Client: This site on a bacterial family 13 glycoside hydrolase mixes tryptophans and a proline with amides and acids. How does a nanobody cover the greasy rings while satisfying their polar neighbours?

The target: MATKAKSTKKTTKKTVKKKTVPSTEFSLHAPNVNEVYLAGNFNNWQPDAKDYRLRKFKDGTWKKVLKLKPGRYEYQFIVDGQWWCDPKNDNRVTNEYCTQNCVIEVK

The starting nanobody: QVQLQESGGGLVQSGGSLRLSCAASRNDFSFILMGWYRQAPGNQRELVASIMSSGYTYYVDSVKGRFTISRDIAENTVYLQMNSLNPEDTAVYYCKGFLFEGGRLKSYWGKGTQVTVSS

Here is the predicted structure of the unmutated complex.
């Protein structure tokens, strides 16, 4: 008799799992600059916060990884003492002084 | 060398107003950011408000709606208008400016001005 029919049907249901705090990478290709910092509402817009200094890689790319909780953040880079919006980020808002902050939505 | 000097502190009753000023010793440059910080006895120095070279302003929640930061570019001076003061605003207030020079971002502090709010 068919006593060997092994059920291979696995229940597929899924419980929604809580996310860990994801790593978010910020990067900027700027091979000819000396110093890049990141500032935004996550660090009270402080331009010289030590933990927000980007590291330069050999290909001229500057990078920093932050652990940001899900949410909406506004930011800019400080490139050799100049405020820059992230050139790779098209998601921007105009502030009341007609400049732009870049927006990242962390999910 | 750049020096910052605060003025306008003093004693005021609760509900009152004060206007702080911070002047740079030179006006042939612009800071990329200037800010006001405060330190009450026994506490760490904390940000109050800042203003970018673009004019963008930022306030911590505890002062939002009561304090206004502004600047005079020609005089290289930053101001803090403080309204609706309460005793918890009592602190030494410091001006700070950030300037890129010599390939690095550097910061300069003022000497501080005492603000005392009596009940």
């Amino acid at each position: 008799m068919a006593t060997k029919a092994k059920s291979t049907k696995k229940t597929t249901k899924k419980t929604v799992k809580k996310k860990t705090v994801p790593s978010t990478e910020f990067s900027l290709h700027a091979p000819n600059v000396n110093e890049v910092y990141l500032a935004g509402n996550f660090n009270n817009w402080q331009p010289d916060a030590k933990d927000y200094r980007l590291r330069k890689f050999k290909d001229g790319t500057w990078k920093k990884v932050l652990k940001l909780k899900p949410g909406r953040y506004e930011y800019q880079f400080i490139v050799d003492g100049q405020w820059w919006c992230d050139p790779k980020n098209d998601n921007r808002v105009t502030n009341e002084y007609c400049t732009q902050n870049c927006v990242i939505e962390v999910k | 060398q750049v020096q910052l000097q605060e003025s306008g502190g003093g004693l005021v009753q609760s509900g009152g107003s004060l206007r702080l000023s911070c002047a740079a010793s030179r006006n042939d440059f612009s800071f990329i950011l200037m800010g006001w910080y405060r330190q009450a006895p026994g506490n760490q120095r904390e940000l109050v408000a800042s203003i970018m070279s673009s004019g963008y302003t930022y306030y911590v929640d505890s002062v939002k709606g009561r304090f206004t930061i502004s600047r005079d570019i020609a005089e290289n001076t930053v101001y803090l208008q403080m309204n609706s003061l309460n005793p918890e605003d009592t602190a030494v207030y410091y001006c700070k400016g950030f300037l890129f020079e010599g390939g690095r971002l550097k910061s300069y502090w003022g000497k501080g001005t005492q603000v005392t709010v009596s009940s």

Consultant: Initially, CDR1 and CDR2 cover target Trp45, Pro47 and Trp83, while CDR3 reaches target Glu35, Asp48 and Asp80. Numbering is sequential along each chain, not an antibody scheme. Every structure and outcome here is computed, not measured.

Client: Can I order the nanobody with Ile32Leu and Leu33Tyr without worrying about losing binding?

Consultant: No, predicted binding drops sharply. Binder Ile32 hydrogen-bonds through its backbone to target Trp83, and Leu33 rests on target Pro47 and Trp83. The mutant cannot be placed reliably, so contacts offer no explanation.

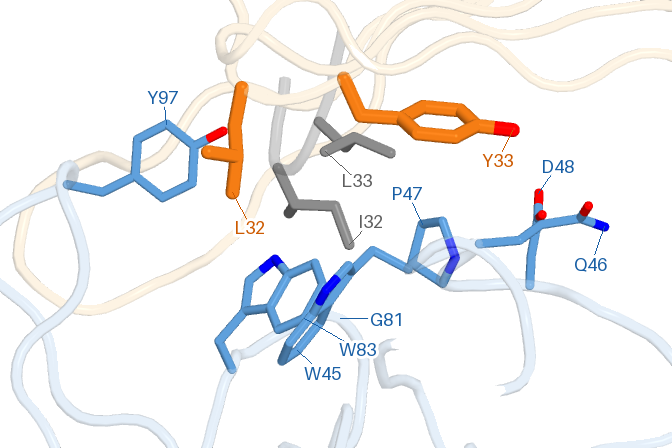
Ile32Leu and Leu33Tyr near target Pro47 and Trp83, with old side chains gray, new ones orange and target residues blue. Each close-up shows one of several predicted models, with close polar atoms joined by dashes; only those that persist from model to model count as bonds in the text.

Client: Do Ile32Leu, Tyr56Met and Tyr58Asn cost us anything?

Consultant: No, predicted binding improves, making this the running best. Leu32 adds contacts with target Pro47 and Gln82, Met56 keeps target Trp45 and Asn95, and Asn58 hydrogen-bonds to the target's Asn44 backbone. Leucine's shape may fit better, but the credit is shared.

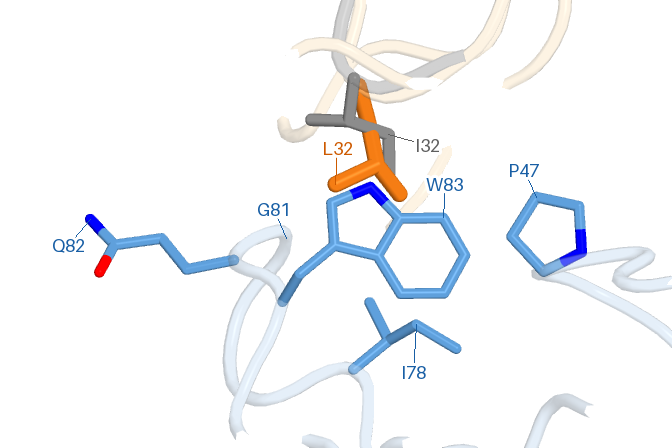
Ile32Leu beside target Pro47, Gln82 and Trp83.

Client: Do Leu32Val, Phe98Tyr and Phe100Asn favour or disfavour binding?

Consultant: They strongly disfavour predicted binding, leaving no dependable pose. Shortening Leu32 and replacing Phe100, which lies against target Asp80 and Gly81, may remove too much nonpolar surface.

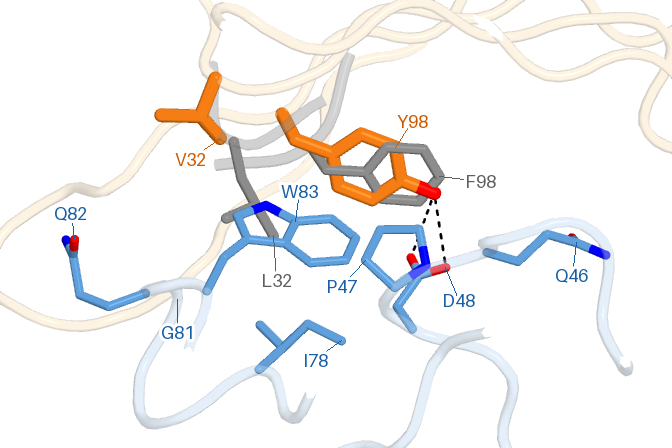
Leu32Val and Phe98Tyr near target Pro47, Asp48 and Trp83.

Client: Is Leu32Ala with Leu33Pro and Ser107Gly an upgrade or a downgrade?

Consultant: A large predicted downgrade, with no trustworthy placement. Ser107 only grazes target Asp48, so I suspect CDR1: alanine offers less packing, and proline could distort the backbone that bonds to target Trp83.

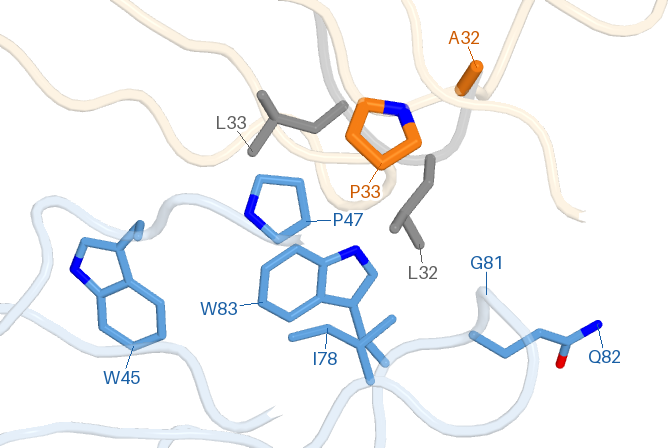
Leu32Ala and Leu33Pro near target Pro47 and Trp83.

Client: Label Phe98Tyr with Arg104Ile as gain, loss or neutral.

Consultant: A predicted loss. Tyr98 keeps the packing on target Pro47 and Asp48 and adds a hydrogen bond to the latter, while position 104 still just brushes target Glu35. The new bond may not repay the cost of displacing water.

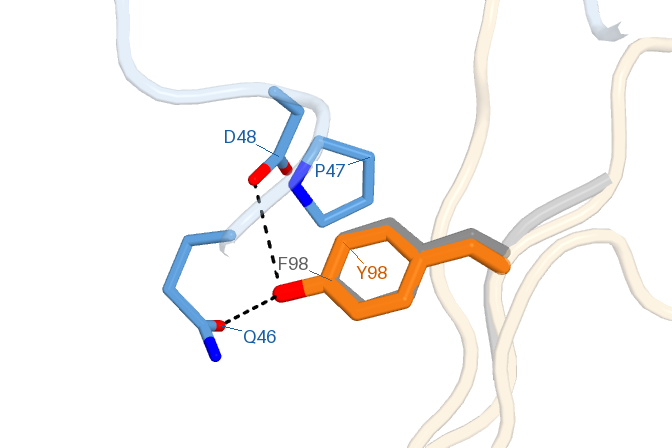
Phe98Tyr beside target Pro47 and Asp48.

Client: Can I safely order Met52Thr with Met56Trp?

Consultant: No, binding is expected to fall steeply. Met52 lies on target Trp83, and Met56 on target Trp45 and Asn95. The mutant finds no convincing pose; perhaps short threonine and bulky tryptophan cannot mould to those rings as methionines do.

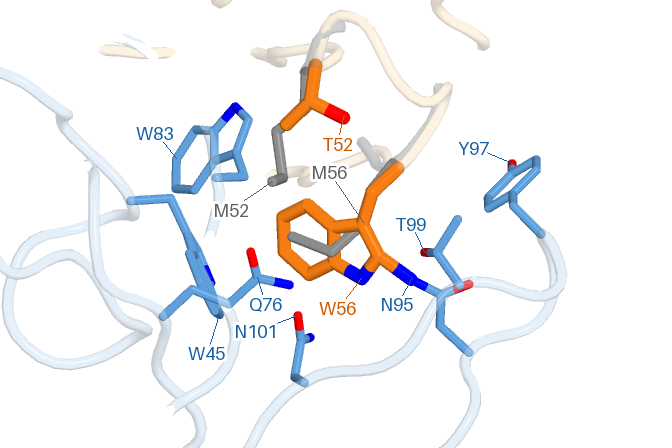
Met52Thr and Met56Trp near target Trp45, Trp83 and Asn95.

Client: Do Ser50Asn and Phe98Ile cost us any binding?

Consultant: No, they gain predicted binding and join the running best. Ser50 hardly reaches target Asn44, whereas Asn50 hydrogen-bonds to the backbone of target Asn44 and Trp45. Ile98 retains the contacts with target Pro47 and Asp48. The amide's longer reach plausibly helps, though neither mutation is tested alone.

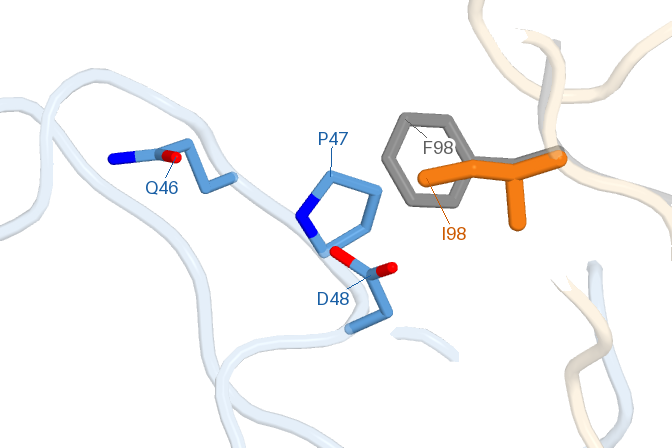
Phe98Ile beside target Pro47 and Asp48.

Client: Comment on whether Leu33Gln with Leu105Trp favours binding.

Consultant: It disfavours modelled binding. Gln33 adds a hydrogen bond to the target's Trp45 backbone, but binder Asn50 loses its own there. Trp105 still packs, yet lacks leucine's backbone bond to target Glu35, suggesting that its bulk displaces the loop.

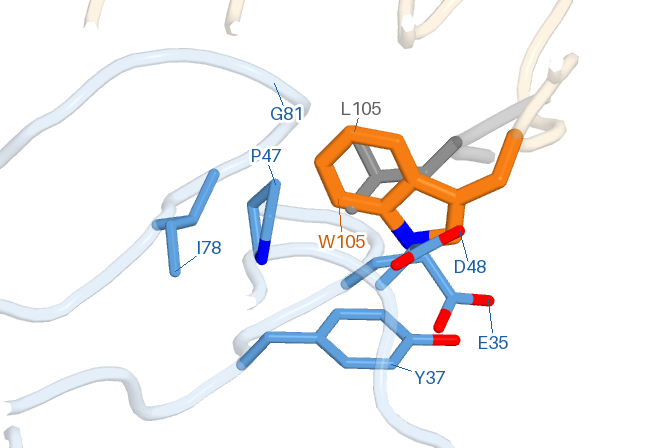
Leu105Trp near target Glu35, Tyr37 and Pro47.

Client: Is Leu33Tyr with Ser54Gln an upgrade or a downgrade?

Consultant: A predicted upgrade, and both enter the running best. Tyr33 extends the packing from target Pro47 to Gln46. Ser54 scarcely meets the target, whereas Gln54 rests against target Trp83 and hydrogen-bonds to it. Leu32 and Tyr33 together fare badly in the first trial, so their surroundings apparently matter.

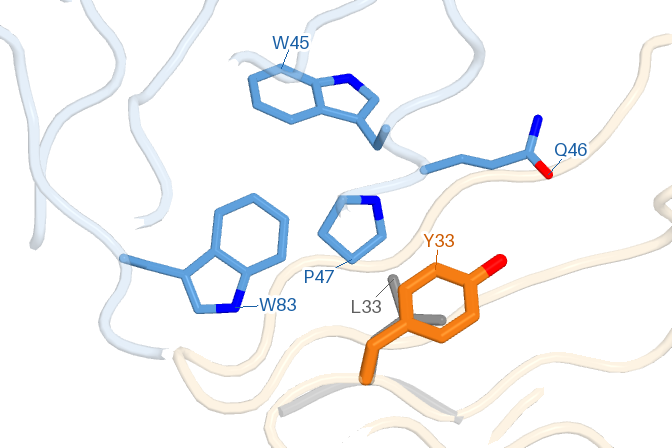
Leu33Tyr beside target Gln46 and Pro47.

Client: Gain, loss or neutral for Met52Phe with Ile98Asn?

Consultant: A large predicted loss. Phe52 still touches target Trp45 and Trp83, while Asn98 trades packing on target Asp48 for a hydrogen bond. As with Tyr98, a polar group may be unwelcome, though the rigid Phe52 could also be responsible.

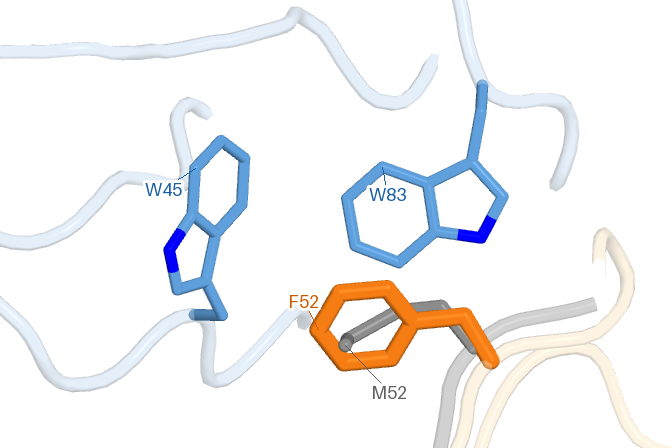
Met52Phe beside target Trp45 and Trp83.

Client: Can I order Tyr33Phe, Gly55Ala and Phe100Ile without worry?

Consultant: No, computed binding falls a long way. Positions 33 and 100 keep their partners, and Ala55 settles against target Tyr97. Binder Gln54 loses its hydrogen bond, while binder Arg104 pairs with target Glu35 but approaches the like-charged target Arg53. These mixed changes reveal no single cause.

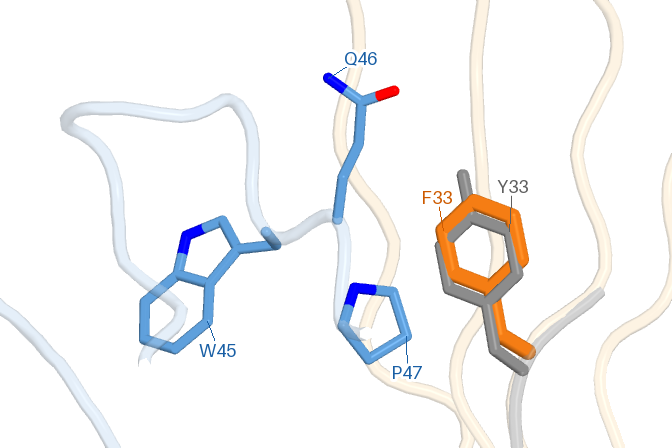
Tyr33Phe beside target Gln46 and Pro47.

Client: Is there a cost to Ser30Arg with Met52Leu?

Consultant: No, predicted binding holds, and the running best stays. Position 30 makes no lasting contact either way, and the similarly hydrophobic Leu52 still covers target Trp45 and Trp83. Binder Gln54 and Asn58 lose hydrogen bonds without evident penalty.

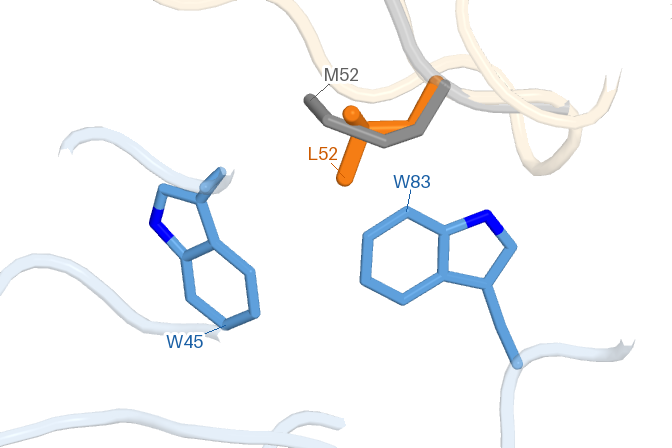
Met52Leu beside target Trp45 and Trp83.

Client: Do Ser30Arg, Met52Leu and Ser53Val together favour binding?

Consultant: They neither favour nor disfavour it in the predictions, and are not kept. Arg30 and Leu52 behave as before, and Val53, like serine, only skims target Trp83.

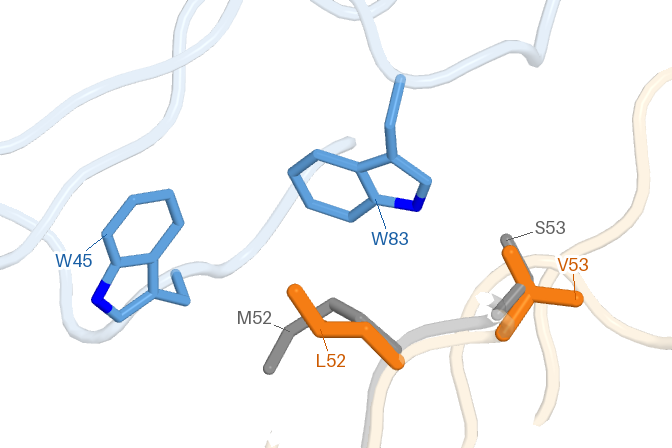
Met52Leu and Ser53Val near target Trp45 and Trp83.

Client: And just Ser30Arg with Ser53Val: upgrade or downgrade?

Consultant: A predicted sideways move, also not kept. Both CDR positions remain peripheral, and binder Gln54 again loses its bond. Comparison with the previous trial suggests that methionine and leucine are interchangeable at 52.

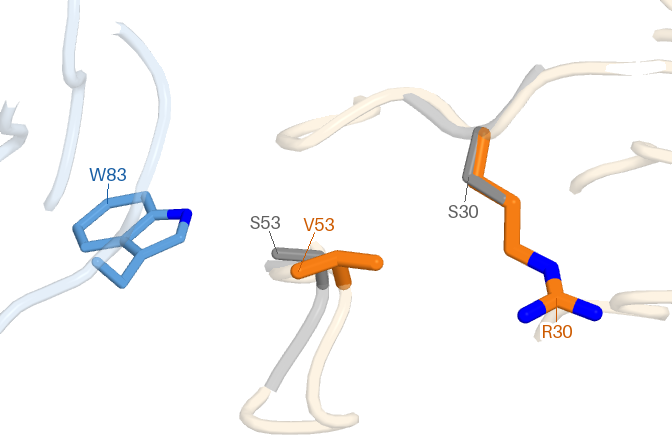
Ser30Arg and Ser53Val with target Trp83.

Client: How would you label Gly55Ser with Asn58Ser?

Consultant: Neutral for predicted binding, so the running best stands. Ser55 gains packing on target Tyr97, while the shorter Ser58 gives up the bond to target Asn44 and most contact with target Trp45. These effects may cancel.

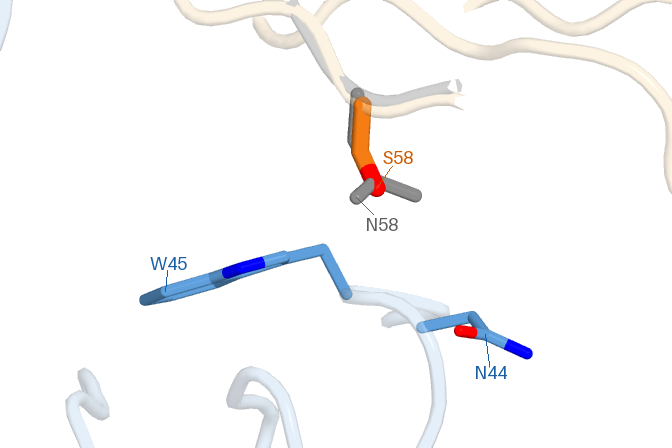
Asn58Ser beside target Asn44 and Trp45.

Client: Can I order Leu32Gly, Thr57Ser and Phe100Leu without losing binding?

Consultant: No, expect a severe drop. Gly32 loses all of leucine's contacts, including the backbone bond to target Trp83, and Leu100 hardly reaches target Asp80 and Gly81. Position 57 stays marginal, so lost packing at 32 and 100 seems the likelier cause.

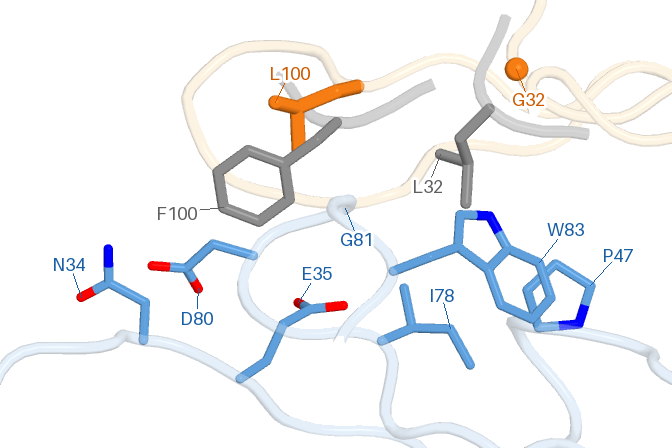
Leu32Gly and Phe100Leu near target Asp80, Gly81 and Trp83.

Client: Do Gln54Asn, Met56Tyr and Ile98Phe cost us anything?

Consultant: Yes, much predicted binding is lost. The pose shifts: Asn54 bonds to target Gln76 instead of Trp83, Tyr56 leaves target Trp45 for the region around Gln100, and Phe98 moves from target Asp48 towards Trp83. Two of these restore starting residues, whose rings may no longer fit the remodelled interface.

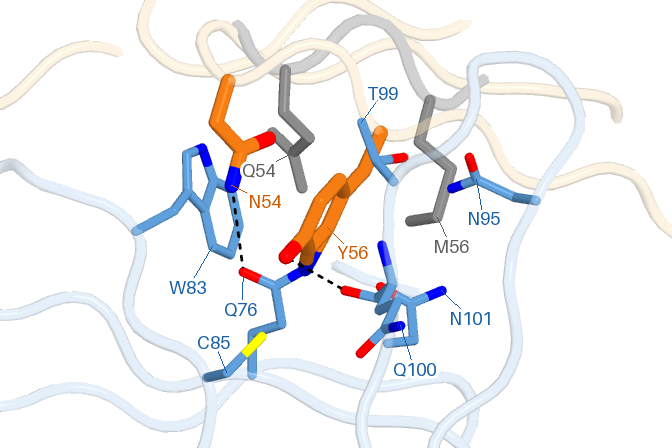
Gln54Asn and Met56Tyr near target Gln76, Trp83 and Gln100.

Client: Does Asn50Tyr with Gln54Met favour or disfavour binding?

Consultant: It heavily disfavours computed binding. Tyr50 and Met54 lie on target Trp45 and Trp83 respectively, but both amides' hydrogen bonds vanish, as do binder Asn58's contacts. Since losing Gln54's bond is tolerated elsewhere, I suspect tyrosine crowds the target's Asn44 region.

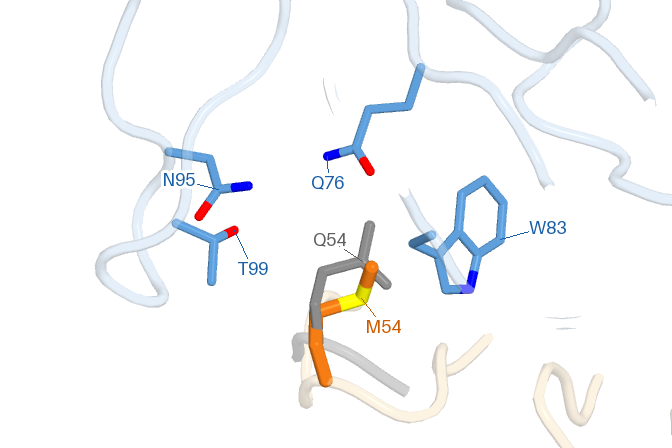
Gln54Met near target Gln76 and Trp83.

Client: Label Phe100Ile with Leu105Tyr and Ser107Ile: gain, loss or neutral?

Consultant: A large predicted loss. Ile100 keeps its partners and Ile107 gains packing on target Asp48, but Tyr105 loses the backbone bond to target Glu35 and contact with target Ile78. As with tryptophan, a large ring may fit poorly there.

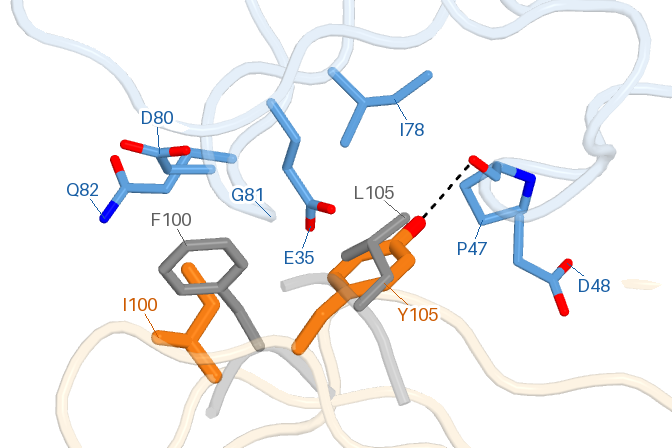
Phe100Ile and Leu105Tyr near target Glu35, Ile78 and Asp80.

Client: Which design comes out best overall?

Consultant: The one from the ninth trial, predicted to bind far better than the start. It carries Ile32Leu, Leu33Tyr, Ser50Asn, Ser54Gln, Tyr56Met, Tyr58Asn and Phe98Ile.

Its sequence: QVQLQESGGGLVQSGGSLRLSCAASRNDFSFLYMGWYRQAPGNQRELVANIMSQGMTNYVDSVKGRFTISRDIAENTVYLQMNSLNPEDTAVYYCKGILFEGGRLKSYWGKGTQVTVSS

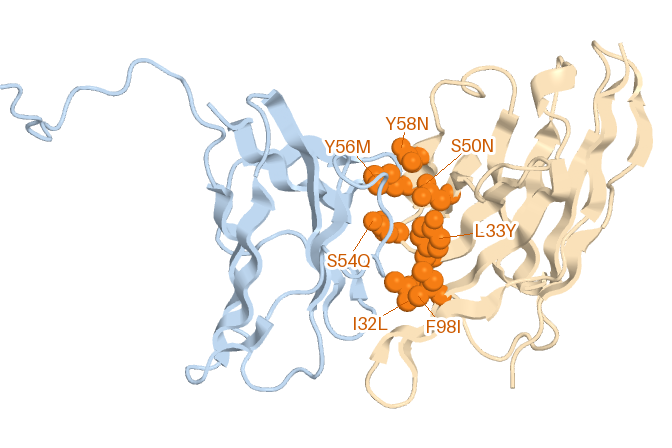
The final complex, with the target pale blue, the binder pale orange and side chains that differ from the start as orange spheres.

Client: So what does this target want from a binder?

Consultant: The predictions favour moderately sized hydrophobic side chains over its rings: Leu32 on target Pro47 and Trp83, methionine or leucine at 52 across both tryptophans, Met56 on target Trp45, and Ile98 on target Pro47. Alongside them, Tyr33 covers target Gln46 and Pro47, Phe100 covers target Asp80 and Gly81, and Leu105 keeps a backbone bond to target Glu35.

For polar contacts, they favour amides: Asn50 and the more replaceable Asn58 at the target's Asn44 backbone, and Gln54 at target Trp83. Binder Tyr37 also hydrogen-bonds to target Gln46, and binder Lys96 forms a salt bridge with target Asp48. Binder positions 30 and 53 tolerate the changes tried.

Because mutations come in groups, the warnings are inferences, but the predictions argue against shrinking Leu32, replacing Phe100, making position 98 polar, or putting large rings at 50, 52, 56 or 105.